# Designing a minibinder for a DUF1413 protein

The target is a DUF1413 domain-containing protein from Pseudomonadota.

Target sequence: MHPPGKPPADFPGTQTQKTMLDEEDIKTRLLGLEPGEFHFPALYGEGWNRLYIGDKVKIGREFLNAVRKGKFPEVEDTGRKKGGGRVYLKRG

Starting binder: SFLYYLKRALEEFPPNSDNYFEDFYKMVKKEVKRQGSEELKELLNMIKHMKILWEKESGELSAREVVQLAVQIVEYYGGTPEEVLEAVKKTLGV

Predicted structure:
């Protein structure tokens, strides 16, 4: 019996494989994105809803860190969070 | 059970609603007033804490995705609302 609060490695909500942010793919998708506010899942695109939640957390954290390091200079971390998650701004 | 209401929230509220936890809380509060169930009172507390955990997460999950995580944990492990909250916290890394 597992202790409550610590899922096992095979739990569907945790990271199970080498799921990593693909920075080149993200740069390409940003070229196609209209200026304005967005949530990361819309930028990630197809496949977001097939990810385990732990993978969503990991990939999302990678994107936030990359934005803060200036790897996507057209993207601003607005510091706001709404129902769809953190709000980013693609500059015109 | 509280699982029923977690699943009902996934079905009834818009995925990216700015009022997701508020509307979920209101729905369950009506049921507490109707039934007086202690389990539903525990669910009200669980909803409040899920919102707090969601606010602390790095920001990429929607409110609905946190509720979805809670559903997945209950379906896989079972557990009380408090036990499920602890698992949510650990998965979110907060």

Every structure and binding outcome here is a computed prediction, not a laboratory measurement.

## The binder's central loop and fourth helix

Q: Binder Asn16 rests on target Gly84, and binder Gly59 grazes target Lys81 and Arg86. Can I order the swaps N16T and G59Q without losing binding?

A: No, predicted binding drops, so the starting design remains the parent, the best so far. Thr16 keeps its contact and Gln59 engages target Leu64 and Arg86, but binder Glu57 loses its salt bridge to target Lys81, which may outweigh the gains.

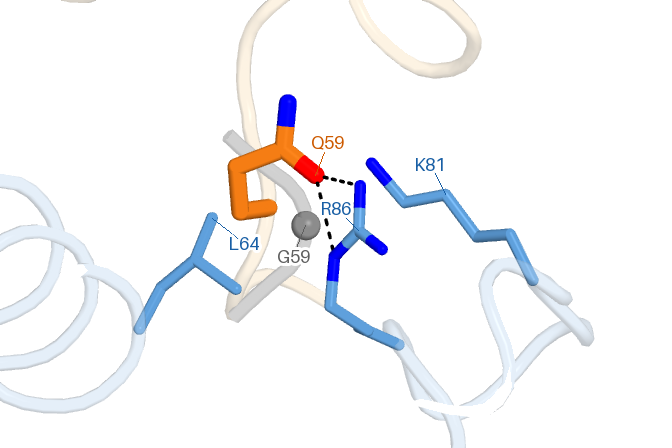
G59Q beside target Leu64, Lys81 and Arg86, with the old side chain gray, the new one orange and target residues blue. Dashes in these pictures mark polar contacts in a single prediction; some don't hold up in repeat predictions, and the text doesn't count them.

Q: Binder Tyr76 lies against target Pro8 and Phe11, while binder Lys90 has no lasting contact. Which binds more strongly, Y76L with K90R or the parent?

A: The parent, by prediction. Leu76 keeps only target Phe11. Arg90 hydrogen-bonds to the backbone of target Pro7 but sits near target Lys6, so repulsion between positive charges may contribute.

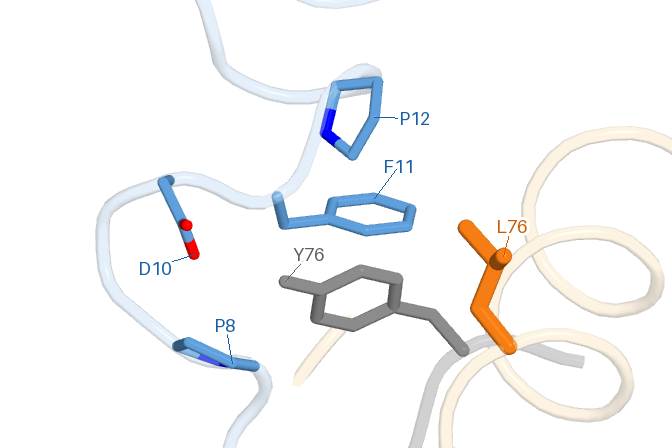
Y76L with target Pro8, Asp10, Phe11 and Pro12.

Q: Binder Glu60 touches target Phe40 and Gly60 and hydrogen-bonds to target Tyr88; binder Arg64 has no regular partner. Are E60D and R64Y likely to make the binder stickier?

A: Yes, it is predicted to be stickier, and becomes the parent. Asp60 keeps only target Phe40, Tyr64 stays unengaged, and binder Gln72 picks up target Phe11. These contacts don't readily explain the gain.

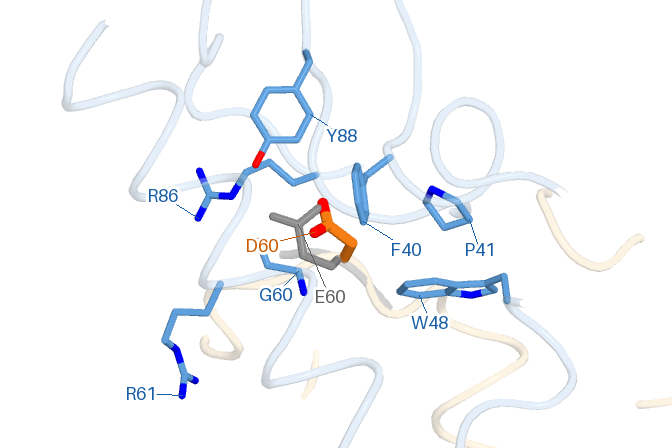
E60D with target Phe40, Trp48, Gly60 and Tyr88.

Q: Binder Glu57 holds target Lys81 by a salt bridge and a backbone hydrogen bond; binder Tyr77 contacts target Lys6, Pro7 and Pro8. Can I safely order E57I with Y77N?

A: No, binding is expected to fall. Ile57 keeps only the backbone bond, and Asn77 just brushes target Phe11. Losing either the charge pair or the ring's packing could be responsible.

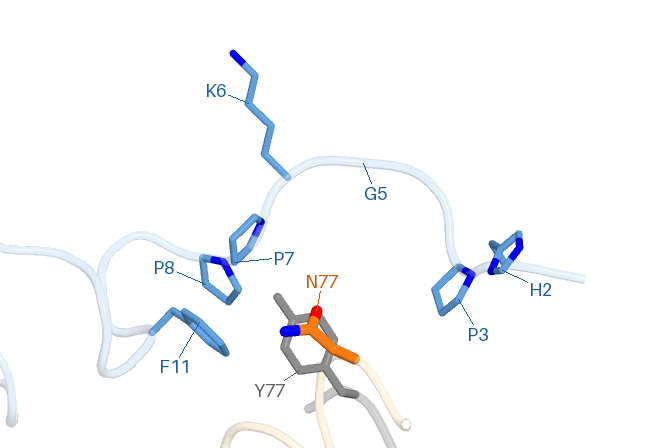
Y77N with target Lys6, Pro7, Pro8 and Phe11.

Q: Binder Glu57 pairs with target Lys81, and binder Asp60 leans on target Phe40. How does E57Q with D60K rank against the parent?

A: The parent is predicted to bind far more strongly, and the variant cannot be placed reliably. Removing two acids and adding a lysine probably suits this positively charged site poorly.

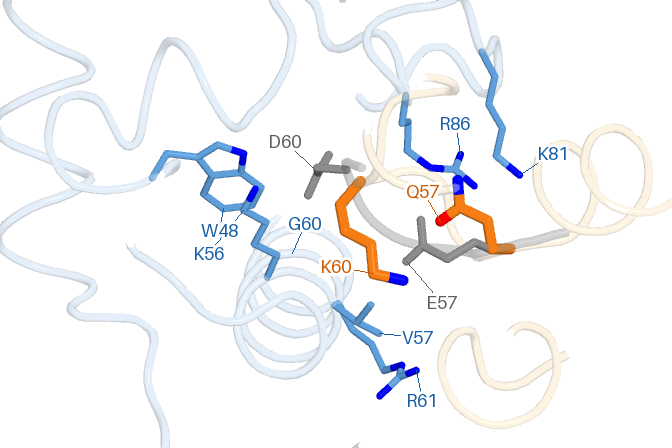
D60K and E57Q with target Lys56, Arg61, Lys81 and Arg86.

Q: Binder Ser58 hydrogen-bonds to target Arg61 and Arg86; binder Glu65 bonds to target Trp48 and salt-bridges target Lys56. Should S58E with E65D be stickier?

A: Yes, modelled binding improves, and both swaps carry forward. Glu58 keeps the backbone bond to target Arg86, and Asp65 keeps the salt bridge. Binder Gly59 now pairs backbones with target Arg86, and binder Asp60 meets target Trp48, though some contacts with target Gly83 and Gly84 go. Extra negative charge and a reseated loop may both help.

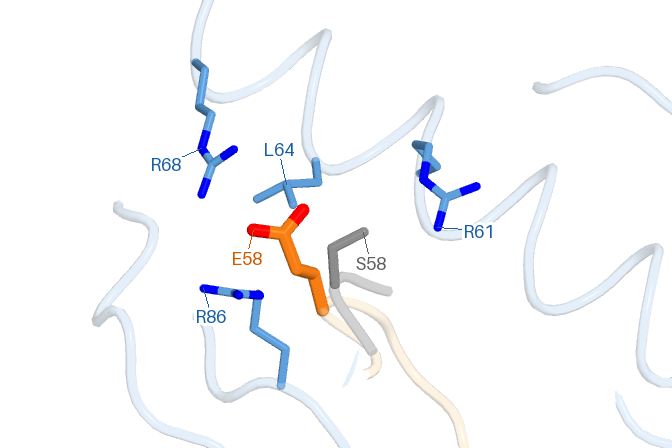
S58E with target Arg61, Leu64, Arg68 and Arg86.

## The target's N-terminal stretch

Q: Binder Asp65 pairs with target Lys56, and binder Tyr77 nestles against target His2, Pro8 and Phe11. Will binding hold if I order D65E with Y77E?

A: No, computed binding drops. Glu65 regains the hydrogen bond to target Trp48, but Glu77 hardly reaches target Phe11. An acid is plausibly a poor substitute for a ring on this largely nonpolar patch.

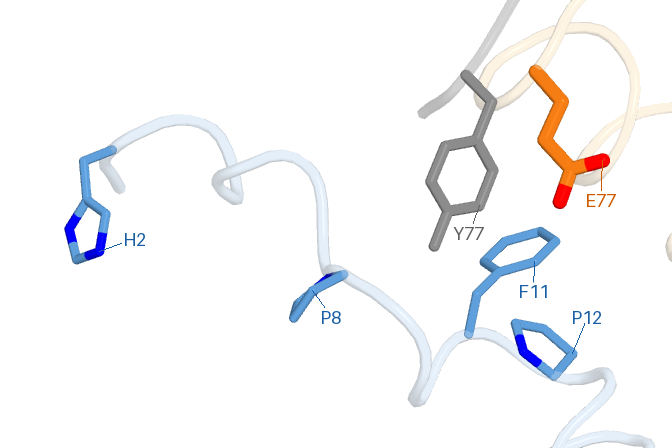
Y77E with target His2, Pro8, Phe11 and Pro12.

Q: This step combines E55M, L61Y, Y77V and T91W. Binder Glu55 skims target Lys81; binder Leu61 covers target Ile53, Lys56 and Val57; binder Tyr77 occupies the same N-terminal patch; and binder Thr91 touches target Thr14. Is the variant or the parent stronger?

A: The parent, by a wide predicted margin. Met55 remains marginal, Tyr61 loses target Lys56, Val77 moves to target Met1, and Trp91 finds target Pro7 and Gly54. Binder Glu57 switches its salt bridge to target Arg61 and binder Gly59 loses its backbone pairing, suggesting that added bulk disturbs the loop.

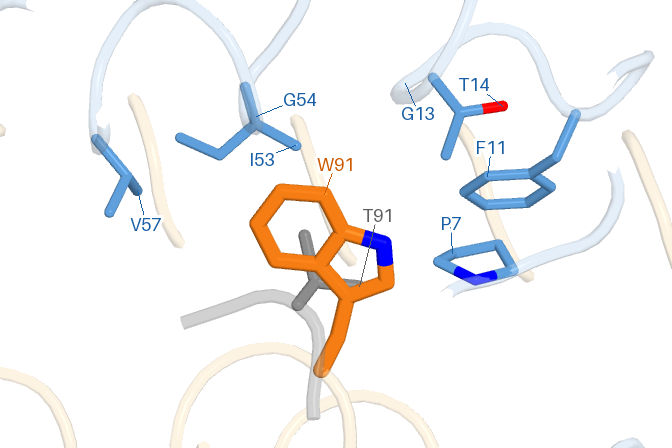
T91W with target Pro7, Phe11, Thr14 and Gly54.

Q: With binder Glu57 on target Lys81 and binder Tyr77 on target His2, Pro8 and Phe11, would E57Y plus Y77E be stickier?

A: No, it is predicted to be far less sticky. Tyr57 reaches target Val57 but cannot form the salt bridge, and Glu77 only grazes target Ala9. Y77E fares less badly alongside D65E, hinting that the charge at position 57 matters.

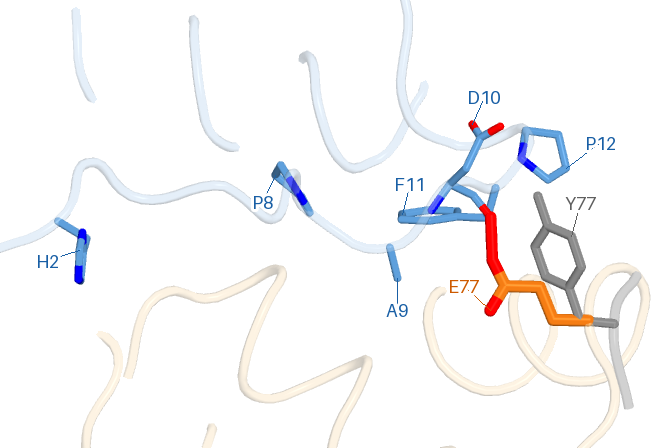
Y77E with target His2, Pro8, Ala9 and Phe11.

Q: Binder Glu38 and Ile52 have no stable target contacts, binder Ala63 brushes target Gly83, and binder Tyr76 rests on target Phe11 and Pro12. How do E38K, I52K, A63Q and Y76K together rank against the parent?

A: The variant is predicted to be stronger and becomes the parent. None of the new lysines engages the target. Gln63 lies against target Gly83 and pairs backbones with it, while binder Asp18 and Ser62 settle onto target Lys82 and Gly84, respectively. A snugger fit there may explain the gain, though no swap is isolated.

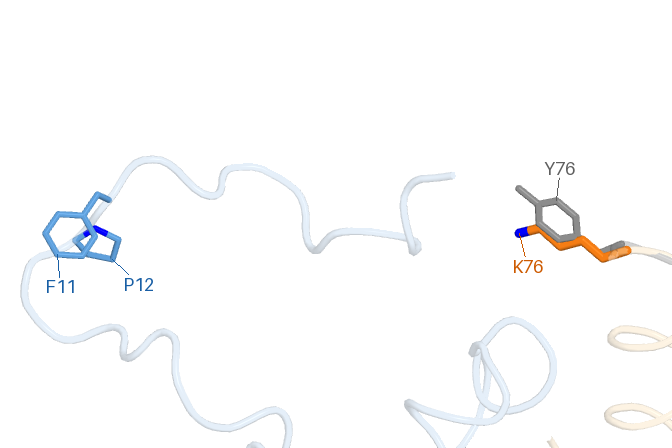
Y76K with target Phe11 and Pro12.

## The target's Val57 helix and Lys81 loop

Q: Binder Leu61 covers target Ile53, Lys56 and Val57, and binder Leu92 just reaches that valine. Can I order L61D with L92N without worry?

A: No, predicted binding collapses, leaving no dependable model of the complex. A likely cause is putting a charge against nonpolar side chains, where it is costly to shed water.

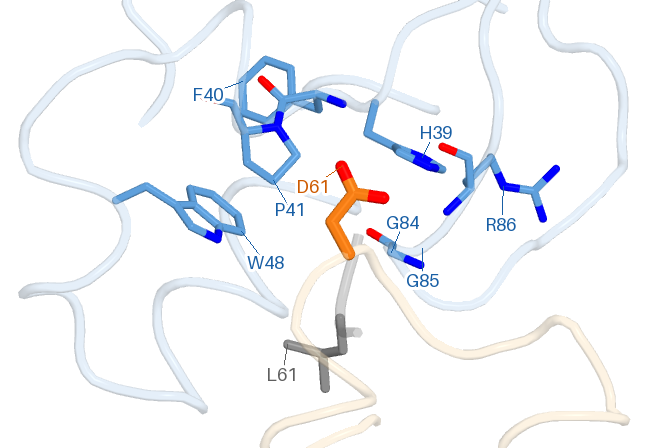
L61D, laid onto the parent's pose, with target Phe40, Pro41, Trp48 and Arg86.

Q: Binder Asp18 contacts target Lys82 and Gly83, binder Glu58 bonds to target Arg86, binder Leu61 covers the target's Val57 patch, and binder Asp65 pairs with target Lys56. Which is stronger, the parent or a variant with D18L, E58A, L61H and D65H?

A: The parent is predicted to be much stronger, and the variant finds no convincing position. Three acids and a hydrophobic anchor vanish together, so any of them could matter.

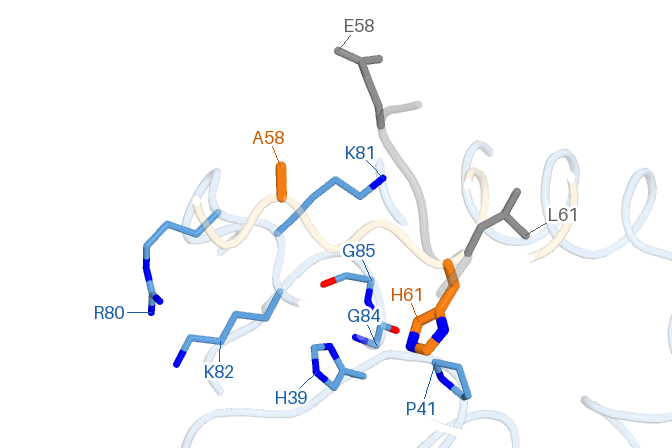
L61H and E58A, laid onto the parent's pose, with target His39, Pro41, Lys81 and Lys82.

Q: Binder Glu57 salt-bridges target Lys81, and binder Gln63 hugs target Gly83. Are E57K and Q63A likely to add stickiness?

A: No, modelled binding falls steeply. Both positions keep their backbone bonds, but Lys57 lands near target Arg61, the binder shifts, and binder Glu58 lets go of target Arg86. Charge repulsion is a plausible cause.

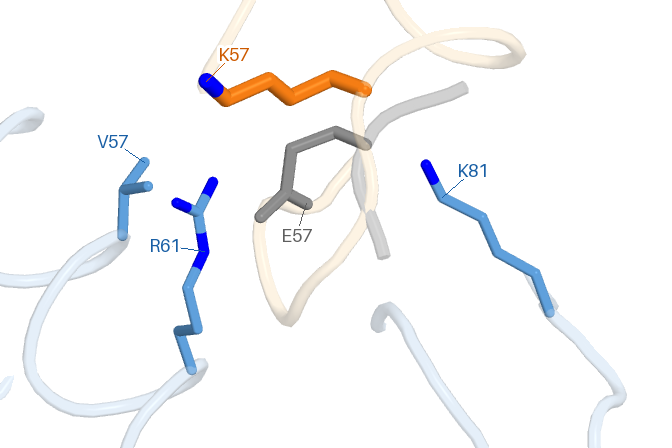
E57K with target Val57, Arg61 and Lys81.

Q: Binder Gly59 pairs with target Arg86, and binder Asp65 with target Lys56. Binder Gln68 skims target Ile53, as binder Thr91 does target Gly54 and Val57. Can I safely order G59W, D65Q, Q68W and T91Y together?

A: No, expect a large loss. The binder repositions, with Trp59 on target Val57, Tyr91 on target Pro7 and Phe11, and Gln65 and Trp68 contributing little contact. The salt bridges to target Lys56 and Lys81 and the backbone bonds to target Arg86 disappear, and aromatic packing apparently cannot compensate.

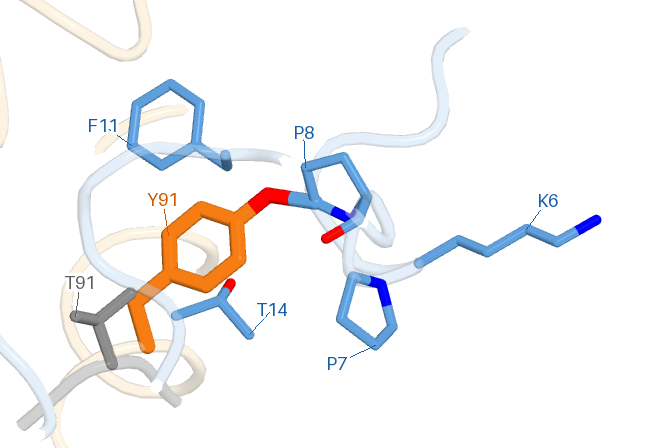
T91Y with target Pro7, Phe11 and Thr14, the parent laid onto the new pose.

Q: Binder Trp54 spans target Lys81, Lys82 and Gly83, and binder Ser62 touches target Gly84. How does W54K with S62Y compare with the parent?

A: The parent's computed binding is far stronger. Lys54 reaches target Gly84 and Tyr62 meets target Gly83 and Gly85, but binder Glu57 loses its salt bridge. Trading a broad ring for a positive charge beside target Lys81 probably hurts.

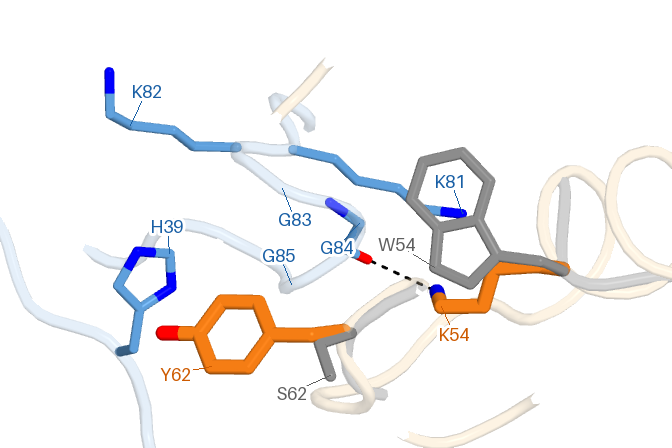
W54K and S62Y with target Lys81 through Gly85, the parent laid onto the new pose.

Q: Binder Gly59 and Gln63 pair backbones with target Arg86 and Gly83, respectively. Would G59N with Q63Y be stickier?

A: No, it is predicted to be much less sticky. Tyr63 keeps its backbone bond, but Asn59 turns to target Val57 and Lys81. Binder Glu57 loses its salt bridge, and the backbone bonds to target Arg86 go. Glycine may allow a loop shape that larger residues resist.

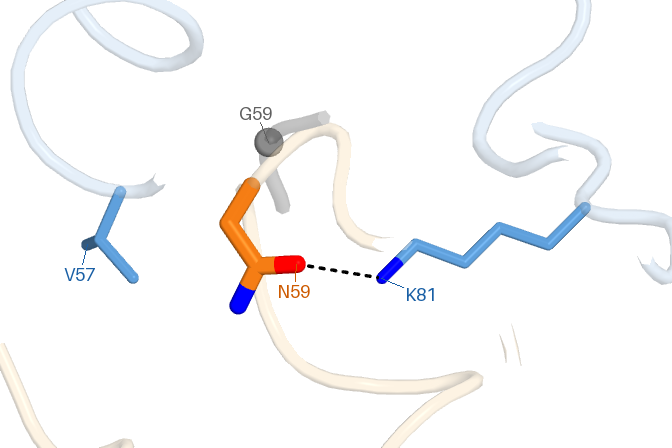
G59N with target Val57 and Lys81, the parent laid onto the new pose.

Q: Binder Leu61 covers target Ile53, Lys56 and Val57, and binder Leu69 shares that isoleucine. Can I order L61V with L69I and keep binding?

A: No, predicted binding drops sharply. Ile69 still touches target Ile53, but Val61 reaches only target Val57. Valine seems too short to span the patch, although the swap at 69 may contribute.

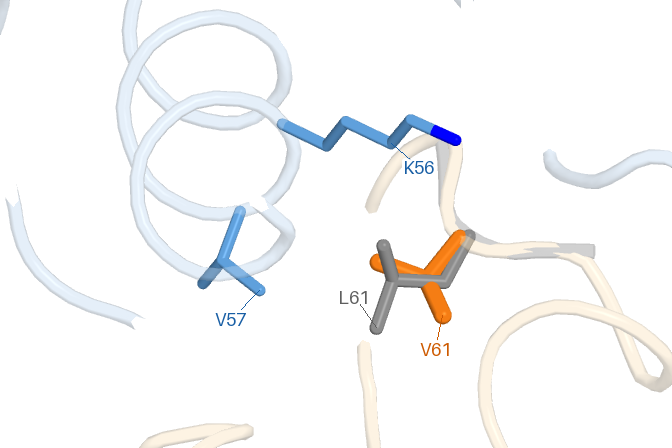
L61V with target Lys56 and Val57, the parent laid onto the new pose.

Q: Binder Asp18 rests on target Lys82 and hydrogen-bonds to target Gly83; binder Glu58 has a backbone bond to target Arg86. Which binds more strongly, D18E with E58S or the parent?

A: The parent, by a large computed margin. Glu18 adds hydrogen bonds to target His39 and Gly84, and Ser58 keeps the backbone bond, so the contacts don't explain it. Losing negative charge at 58 is one possibility.

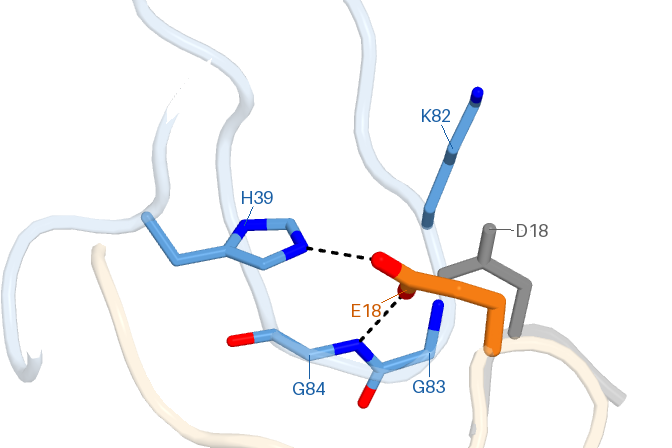
D18E with target His39, Lys82, Gly83 and Gly84, the parent laid onto the new pose.

Q: Binder Arg8 and Lys26 lack lasting contacts, binder Pro15 grazes target Gly83, and binder Glu57 pairs with target Lys81. Are R8L, P15E, K26E and E57L together likely to make the binder stickier?

A: No, it is modelled as far less sticky. Glu15 hydrogen-bonds to target Asn49, but the binder shifts and its Asp60 leaves target Trp48. Leu57 forms no salt bridge, and acids added elsewhere seem no substitute.

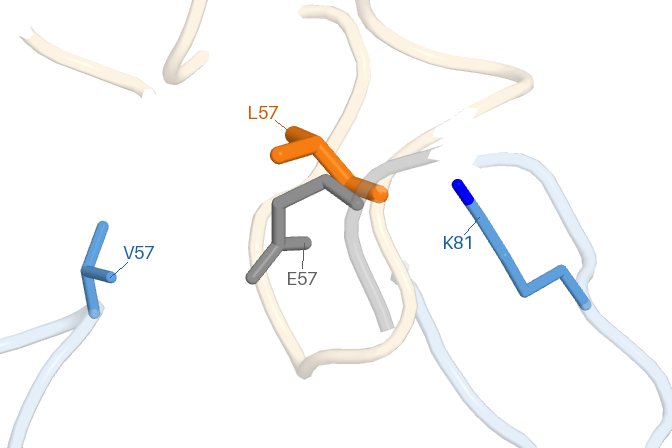
E57L with target Val57 and Lys81.

## The whole interface

The best design comes from the step combining E38K, I52K, A63Q and Y76K, and it inherits E60D, R64Y, S58E and E65D. Its predicted binding is far better than the starting design's.

Final sequence: SFLYYLKRALEEFPPNSDNYFEDFYKMVKKEVKRQGSKELKELLNMIKHMKKLWEKEEGDLSQYDVVQLAVQIVEKYGGTPEEVLEAVKKTLGV

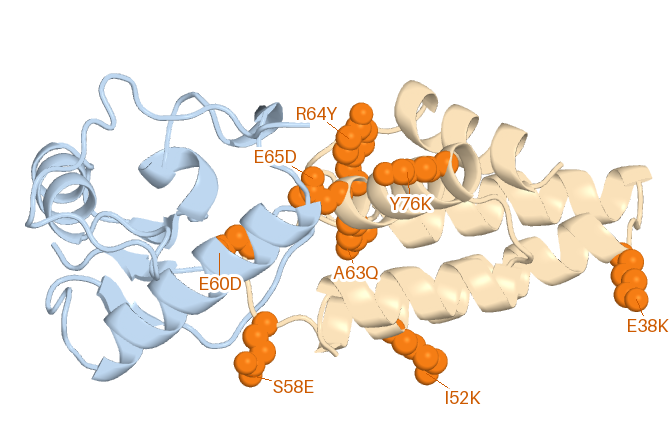
The final complex, with the target pale blue, the binder pale orange and side chains that differ from the start as orange spheres.

Every step changes several residues, so lessons about single positions are inferences. The predictions favor an acidic binder loop facing the target's lysines and arginines: Glu57 paired with target Lys81, supported by binder Glu58 and Asp60, with nearby binder Asp65 paired with target Lys56.

They also favor well-fitted packing. Binder Leu61 spans target Ile53, Lys56 and Val57, with binder Leu69 beside it. Binder Trp54 lays its ring along target Lys81 through Gly83, while the binder's polar Asp18, Ser62 and Gln63 hold the same glycine-rich loop. Binder position 59 does best as glycine, pairing backbones with target Arg86.

The predictions disfavor designs with lysine at binder positions 54, 57 or 60, neutral residues at 57, side chains at 59, or shorter, polar or aromatic residues at 61. Every step replacing binder Tyr77 also fares worse, although that residue is not among the final contacts. Extra contacts alone do not ensure better predicted binding, especially when they displace the salt bridges and backbone pairing.